Researcher: A phenylalanine on a loop marks this largely hydrophobic site on a carrier domain-containing protein from Alphaproteobacteria.

The target sequence is: MKLNEDTLLSYLHETLSVSDVRVESTLFSSGLLDSVSMVNLLTFIEQAGGMVIRAEDVTLQNFDTPARILRFVEAAA

The starting design, an 81-residue minibinder, is: NDEEEIDEDEFSDEELAFARVMLRGARNNLRAALALERAIKERIREVREQGDGEDGRRFVRFLKYILQRTRKIIRRLRRQQ

Predicted complex (target, then binder):
């Protein structure tokens, strides 16, 4: 699986039922995701990005918007 | 294992802020707290199966911290019923 803007936004819209999300929409701090969806999103990022997320990387700076997630995954590759 | 107490001092302020956001929806909703407990347990299992490197073990400890907090929430909410 490849992680990019299309696949990430599709996952948010279709699997997590988050509508009207854009690349700069805050996901965690805004309350758009419930707690289970947050765990599921982290799982999706690992699986689609082919990586293991480190605890020190699980921060709002790295994960709170689709754009930040994509930048983080690209830099970790 | 799941019974080991995880000290907040192991984590940065940024990691703890993220954990507080993850717990927010479960704090006053028993169904949400139970669902979160199940999701975190599954996630821990998945991380352990993917690899046993230092990064994976540290992430499991972070998830265990959130799990312990979730279980404390569940106990509190059950007592309120």
């Amino acid at each position: 699986m490849k992680l990019n803007e299309d696949t990430l936004l599709s996952y948010l819209h279709e699997t997590l039922s988050v509508s009207d999300v854009r690349v700069e929409s805050t996901l965690f701090s805004s309350g758009l995701l419930d707690s289970v969806s947050m765990v599921n999103l982290l799982t999706f990022i690992e699986q689609a990005g082919g990586m293991v997320i480190r605890a020190e990387d699980v921060t709002l700076q790295n994960f709170d918007t689709p754009a930040r997630i994509l930048r983080f995954v690209e830099a970790a590759a | 294992n799941d019974e080991e107490e995880i000290d907040e001092d192991e984590f940065s302020d940024e990691e703890l802020a993220f954990a507080r956001v993850m717990l927010r929806g479960a704090r006053n909703n028993l169904r949400a707290a139970l669902a979160l407990e199940r999701a975190i347990k599954e996630r821990i299992r998945e991380v352990r199966e993917q690899g046993d490197g230092e990064d994976g073990r540290r992430f499991v400890r972070f998830l265990k911290y959130i799990l312990q907090r979730t279980r404390k929430i569940i106990r509190r909410l059950r007592r309120q019923q």

How do they fit together?

Modeller: All the structures and binding effects here come from computation, not measurement. On binder helix 1, Phe18 and Val21 lie against that phenylalanine, the target's Phe28, while Met22 covers target Met38, Val39 and Leu42. Helix 2 runs along the target from Ser35 to Glu46, and helix 3 rests Phe59 and Phe62 on target Ala55 and Val58.

Researcher: What happens when we change the binder's aspartate 55 to glutamate?

Modeller: The change is predicted to be neutral. Asp55, on helix 3, lies against target Arg54 and near the like charge of target Glu56. Glutamate keeps that charge on a longer side chain, but its placement is uncertain. The starting design remains the best design so far.

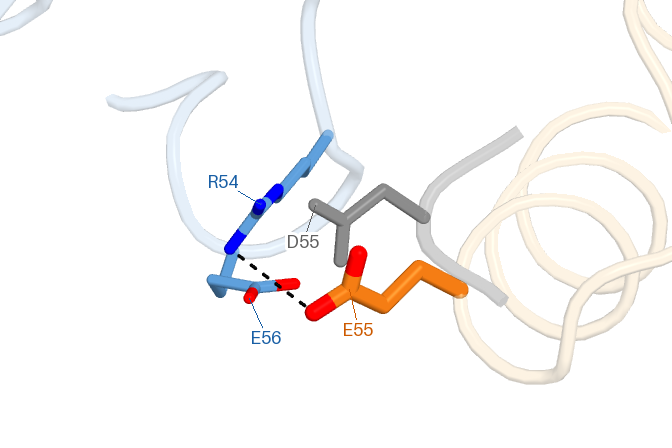
Aspartate 55 to glutamate near target Arg54 and Glu56, with the old side chain gray, the new one orange and target residues blue. In every panel, a dashed line is a polar contact in that particular model; a bond that most other predictions lack is treated as absent in the text.

Researcher: And phenylalanine 59 to leucine, on the same helix?

Modeller: This mutant ranks about level with the start. The ring reaches target Ala55 and Val58, whereas leucine keeps only Ala55. The binder's Phe18 picks up target Leu42, which may offset the loss.

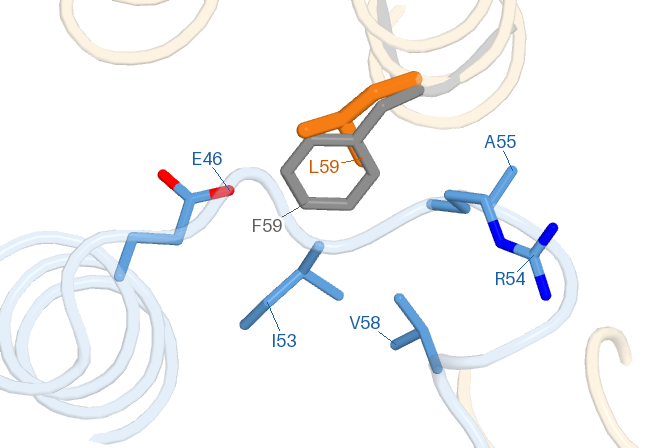
Phenylalanine 59 to leucine, with target Ile53, Ala55 and Val58.

Researcher: What about glycine 56 to methionine?

Modeller: Predicted affinity is essentially unchanged. Glycine, on helix 3, only grazes target Val52, and methionine settles against it. That extra hydrophobic contact appears to be worth little.

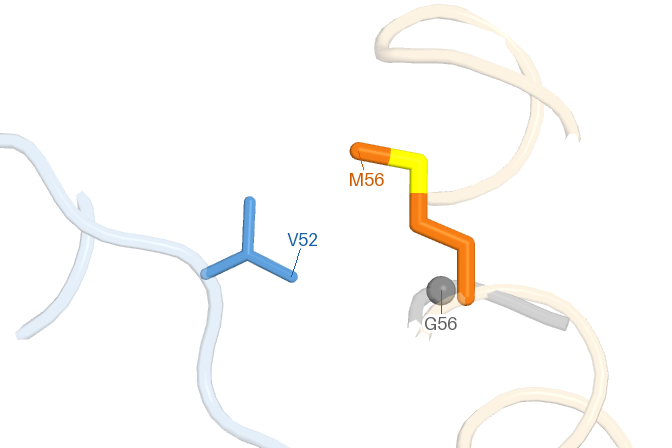
Glycine 56 to methionine beside target Val52.

Researcher: On helix 1, how does alanine 26 to methionine fare?

Modeller: It scores about the same as the start. Both side chains merely brush target Ser35, so the added length finds no new surface to cover.

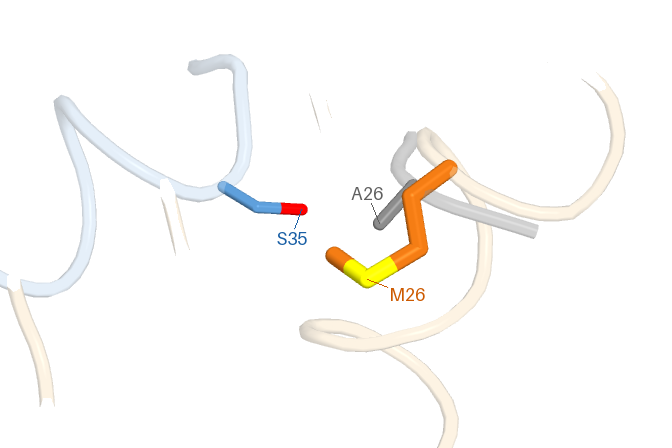
Alanine 26 to methionine beside target Ser35.

Researcher: And next door, glycine 25 to serine?

Modeller: That is predicted to be neutral. Glycine hardly reaches target Ser35, while serine hydrogen-bonds to its backbone and side chain and touches target Asp34. Polar groups give up bonds to water when they pair, which may cancel the benefit.

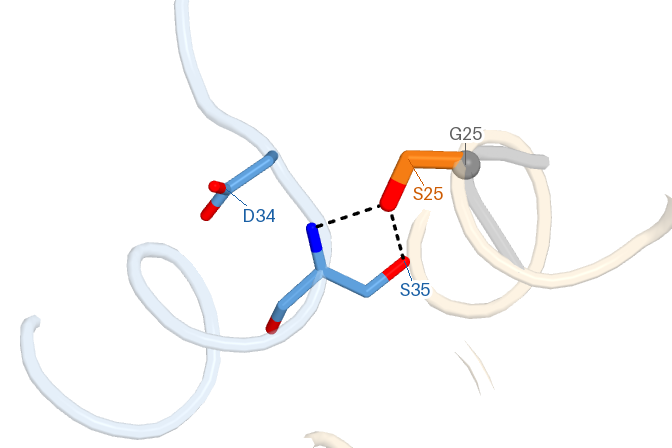
Glycine 25 to serine, with target Asp34 and Ser35.

Researcher: What does phenylalanine 18 to valine do?

Modeller: The mutant ranks about the same as the start. Phe18 spreads from helix 1 across target Phe28, Val58, Thr59 and Leu60, so a smaller side chain might be expected to cost something. The valine mutant has no reliably modelled arrangement, and the contacts don't explain the tolerance.

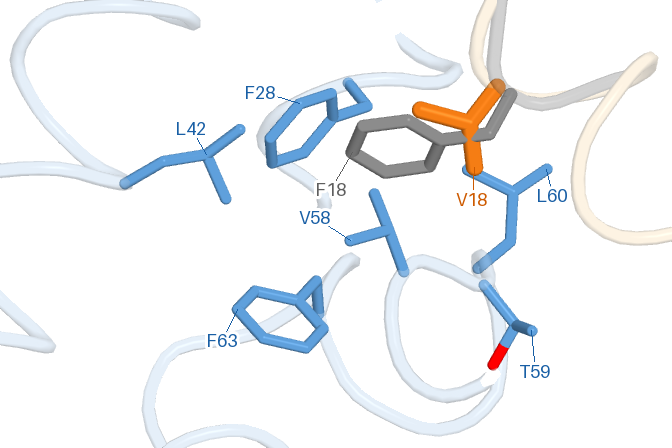
Phenylalanine 18 to valine among target Phe28, Val58, Thr59 and Leu60.

Researcher: How about phenylalanine 59 to isoleucine?

Modeller: Predicted affinity holds steady. Like leucine, isoleucine keeps target Ala55 and loses Val58, while the binder's Phe18 gains target Leu42. Together, the two mutants suggest that a sizeable aliphatic side chain can stand in for this ring.

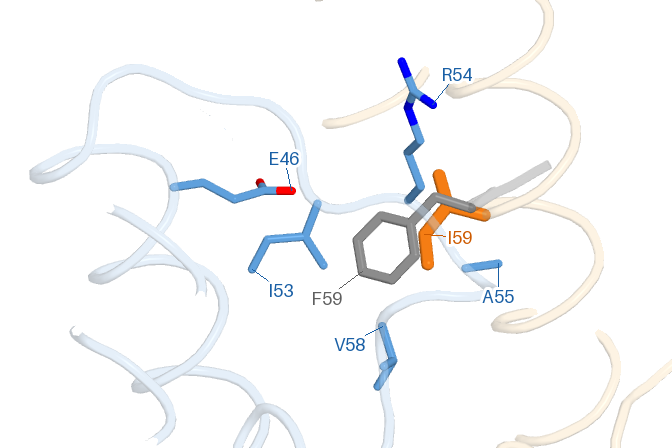
Phenylalanine 59 to isoleucine, with target Ile53, Ala55 and Val58.

Researcher: And methionine 22 to arginine?

Modeller: This mutant is predicted to bind more weakly than the start. Met22, on helix 1, lies across target Met38, Val39 and Leu42, and its backbone hydrogen-bonds to target Ser35. Arginine cannot be placed with confidence, but a charged group probably suits that greasy patch poorly.

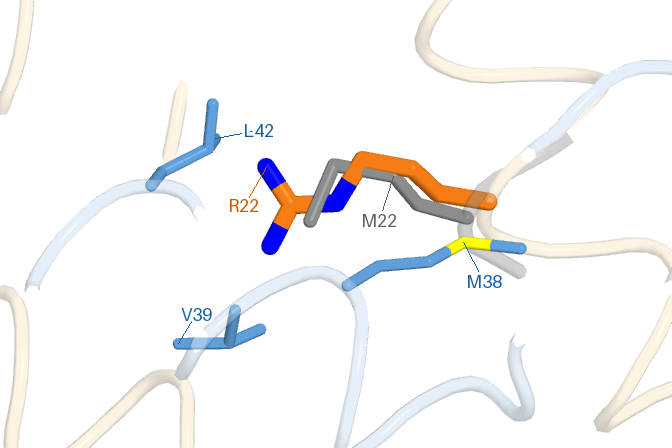
Methionine 22 to arginine, with target Met38, Val39 and Leu42.

Researcher: What about its neighbour, valine 21 to alanine?

Modeller: It scores below the start, which is still the best design so far. Valine bridges target Phe28 and Met38. The alanine mutant's geometry is uncertain, though a lone methyl group is plausibly too small to fill that space.

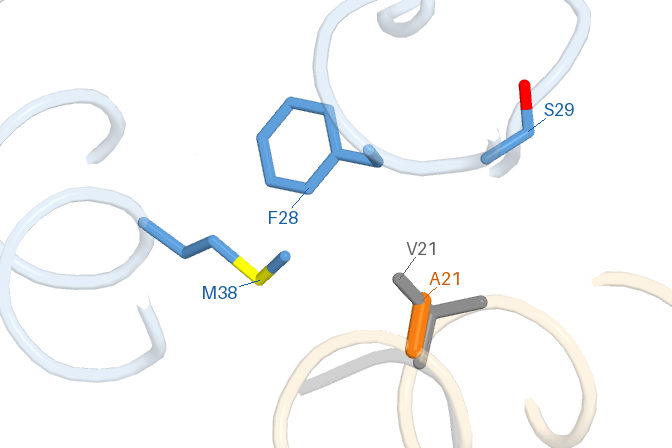
Valine 21 to alanine, with target Phe28, Ser29 and Met38.

Researcher: On binder helix 2, what comes of changing glutamate 46 to tyrosine?

Modeller: Predicted affinity increases greatly, making this the best design so far. The glutamate scarcely meets target Thr43, whereas tyrosine lies against both Thr43 and Gln47, and the binder's Arg43 gains contact with target Leu42. The broad ring probably helps by covering more of the target helix. Removing a negative charge near the target's own Glu46 may also contribute.

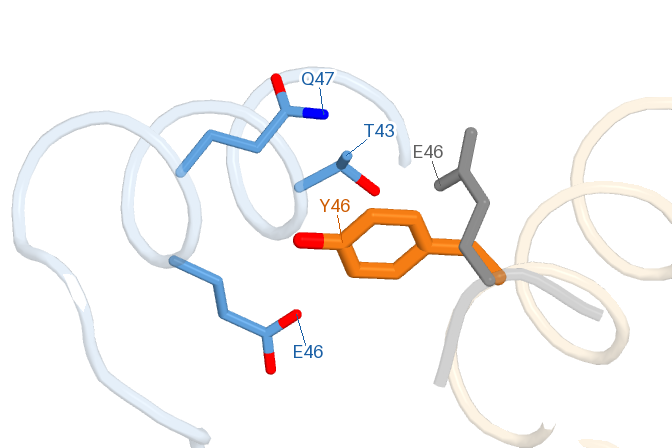
Binder glutamate 46 to tyrosine, with target Thr43, Glu46 and Gln47.

Researcher: With Tyr46 carried forward, how does glutamate 15 to phenylalanine fare?

Modeller: It ranks worse than the best design so far. Glu15, on helix 1, contacts target Ala55 and Glu56 and hydrogen-bonds to the latter's backbone, despite their like charges. Phenylalanine loses that bond and only skims target Ala55, Val58 and Thr59. Other contacts shift both ways: binder Tyr46 gains a hydrogen bond to target Gln47, for instance, while binder Val21 and Ala39 lose target Met38 and Val39, respectively. The lost polar contact may therefore be only part of the cost.

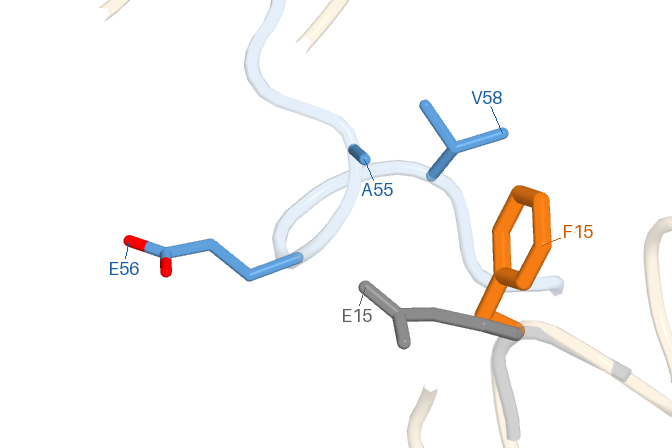
Glutamate 15 to phenylalanine, with target Ala55, Glu56 and Val58.

Researcher: What about arginine 43 to lysine?

Modeller: The mutant is predicted to bind more tightly, so Lys43 joins Tyr46 in the best design so far. From helix 2, both side chains touch target Val39, hydrogen-bond to Thr43 and form a salt bridge with the target's Glu46. Lysine gives up the contact with target Leu42. Its smaller charged tip may fit more easily, but the contacts alone don't account for the gain.

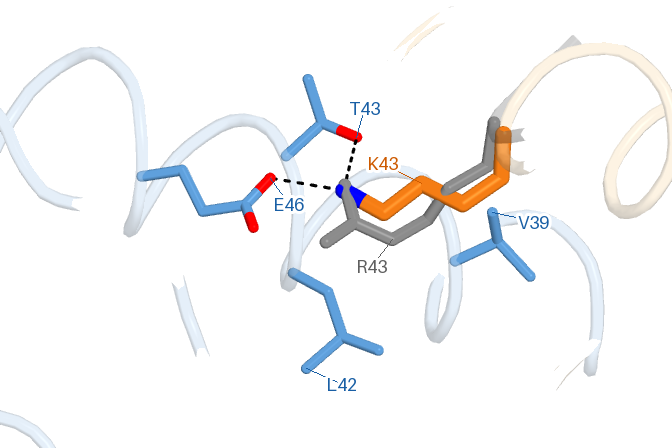
Arginine 43 to lysine, with target Val39, Leu42, Thr43 and Glu46.

Researcher: And glutamate 15 to glutamine?

Modeller: That change is predicted to be beneficial, and it is kept. Glutamine still lies against target Ala55 and Glu56, with its hydrogen bond now going to the backbone of Ala55 instead of Glu56. The binder's Arg58 also regains a salt bridge with target Glu56, one present in the starting design. A neutral amide probably preserves hydrogen bonding while avoiding repulsion from that acidic residue.

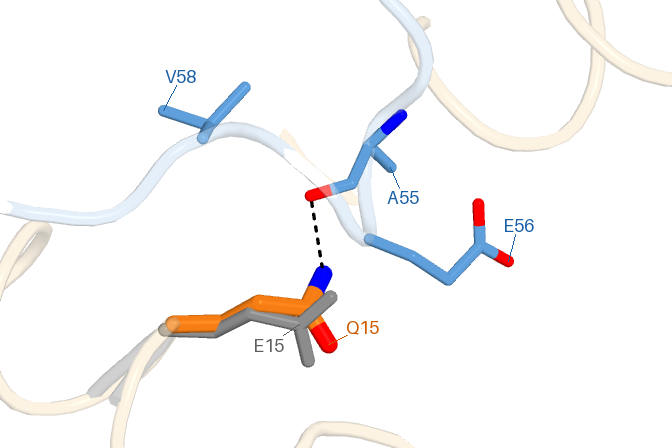
Glutamate 15 to glutamine, with target Ala55, Glu56 and Val58.

Researcher: On that background, what does glycine 25 to aspartate do?

Modeller: It scores level with the best design so far, so glycine stays. Aspartate turns a glancing contact with target Ser35 into a hydrogen bond to its backbone. As with serine here, an added bond brings no clear predicted benefit.

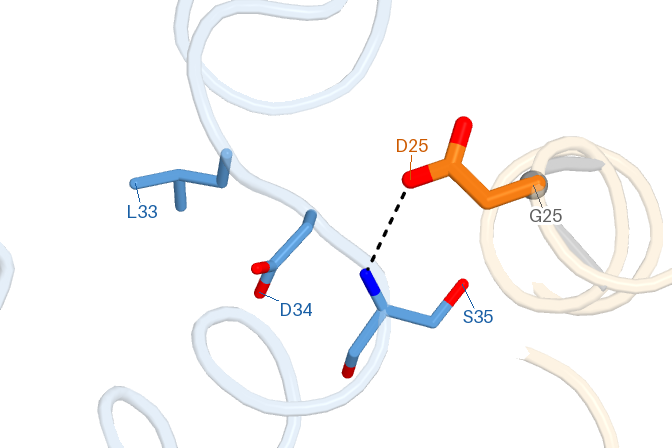
Glycine 25 to aspartate, with target Leu33, Asp34 and Ser35.

Researcher: How about lysine 43 to histidine?

Modeller: Predicted affinity decreases, and lysine stays. Histidine keeps target Val39, and both it and the binder's Phe18 gain target Leu42. However, the hydrogen bond to target Thr43 disappears, and the salt bridge with target Glu46 becomes a hydrogen bond. Histidine is mostly uncharged at neutral pH, and the extra packing apparently cannot replace those polar interactions.

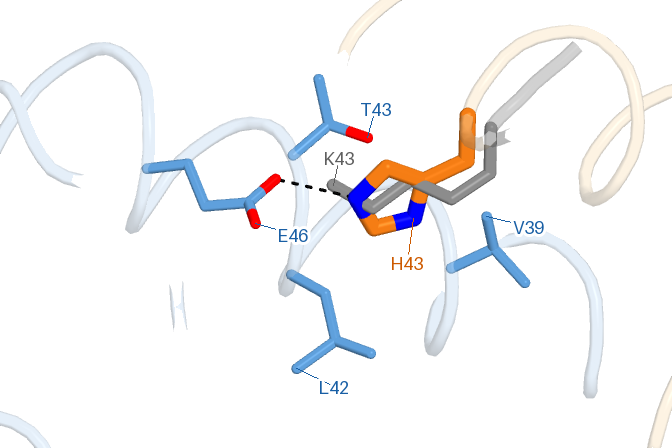
Lysine 43 to histidine, with target Val39, Leu42, Thr43 and Glu46.

Researcher: What happens with arginine 24 to proline?

Modeller: The change is predicted to be deleterious and is not kept. Arg24 hydrogen-bonds to the backbone of target Phe28 and Ser29, while proline makes no lasting target contact. Binder Val21 also trades target Met38 for Leu60, and binder Met22 loses target Val39. Proline lacks a backbone amide hydrogen, so it may distort helix 1 as well as removing those bonds.

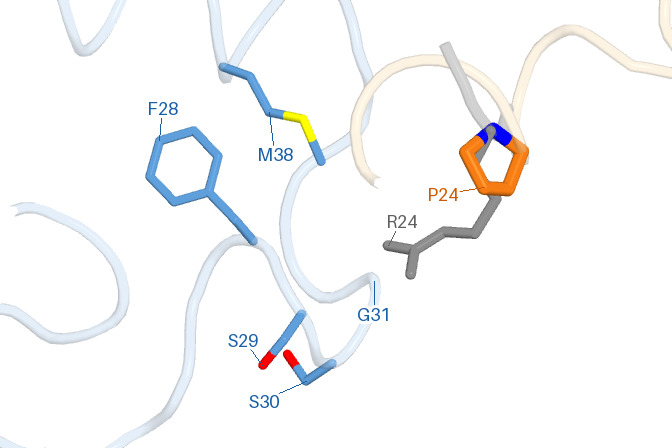
Arginine 24 to proline, with target Phe28, Ser29, Ser30, Gly31 and Met38.

Researcher: And aspartate 13 to proline?

Modeller: It ranks about the same as the best design so far, which keeps aspartate. Neither residue holds a contact with the target. Position 13 is at the start of helix 1, where proline is generally easier to accommodate, and that may explain the tolerance.

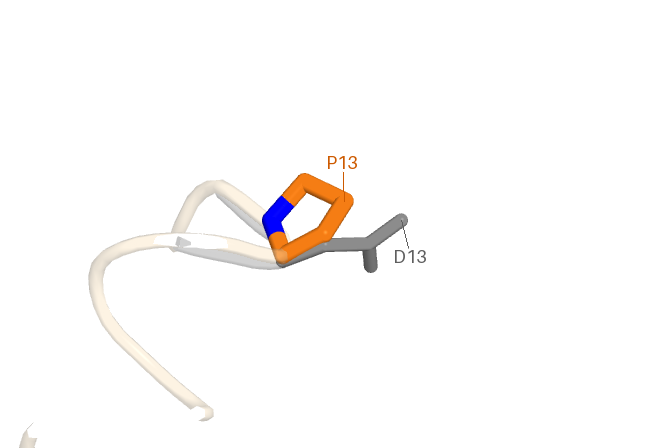
Aspartate 13 to proline, with no target residue close enough to show.

Researcher: Which design ranks best overall?

Modeller: The one combining glutamate 15 to glutamine, arginine 43 to lysine and glutamate 46 to tyrosine. It scores far above the start, and its interface is modelled with confidence.

Its sequence is: NDEEEIDEDEFSDEQLAFARVMLRGARNNLRAALALERAIKEKIRYVREQGDGEDGRRFVRFLKYILQRTRKIIRRLRRQQ

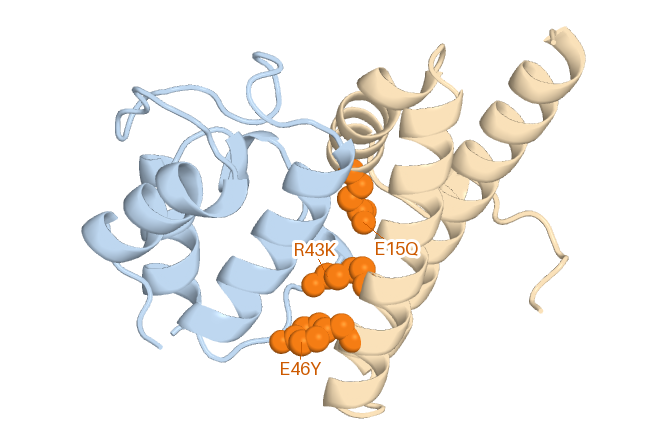
The whole final complex, with the target pale blue, the binder pale orange and side chains that differ from the start as orange spheres.

Researcher: So what does this target want from a binder?

Modeller: The predictions favor a hydrophobic centre, with binder Val21 and Met22 against target Phe28, Met38 and Val39. Binder Phe18, Phe59 and Phe62 extend that cover around target Val58, although 59 tolerates leucine or isoleucine, and 18 tolerates valine with uncertain geometry.

Around that centre, they favor tyrosine at binder position 46, lying on target Thr43 and Gln47, which gives the largest predicted gain. They also favor a positive charge at 43, preferably lysine, facing target Glu46, a neutral amide at 15 beside target Ala55 and Glu56, and keeping Arg24 bonded to the target's loop backbone.

In the binder, they argue against arginine at 22, alanine at 21, phenylalanine at 15, histidine at 43 and proline at 24. Extra hydrogen bonds from position 25, or extra bulk at 26 or 56, offer no clear predicted advantage.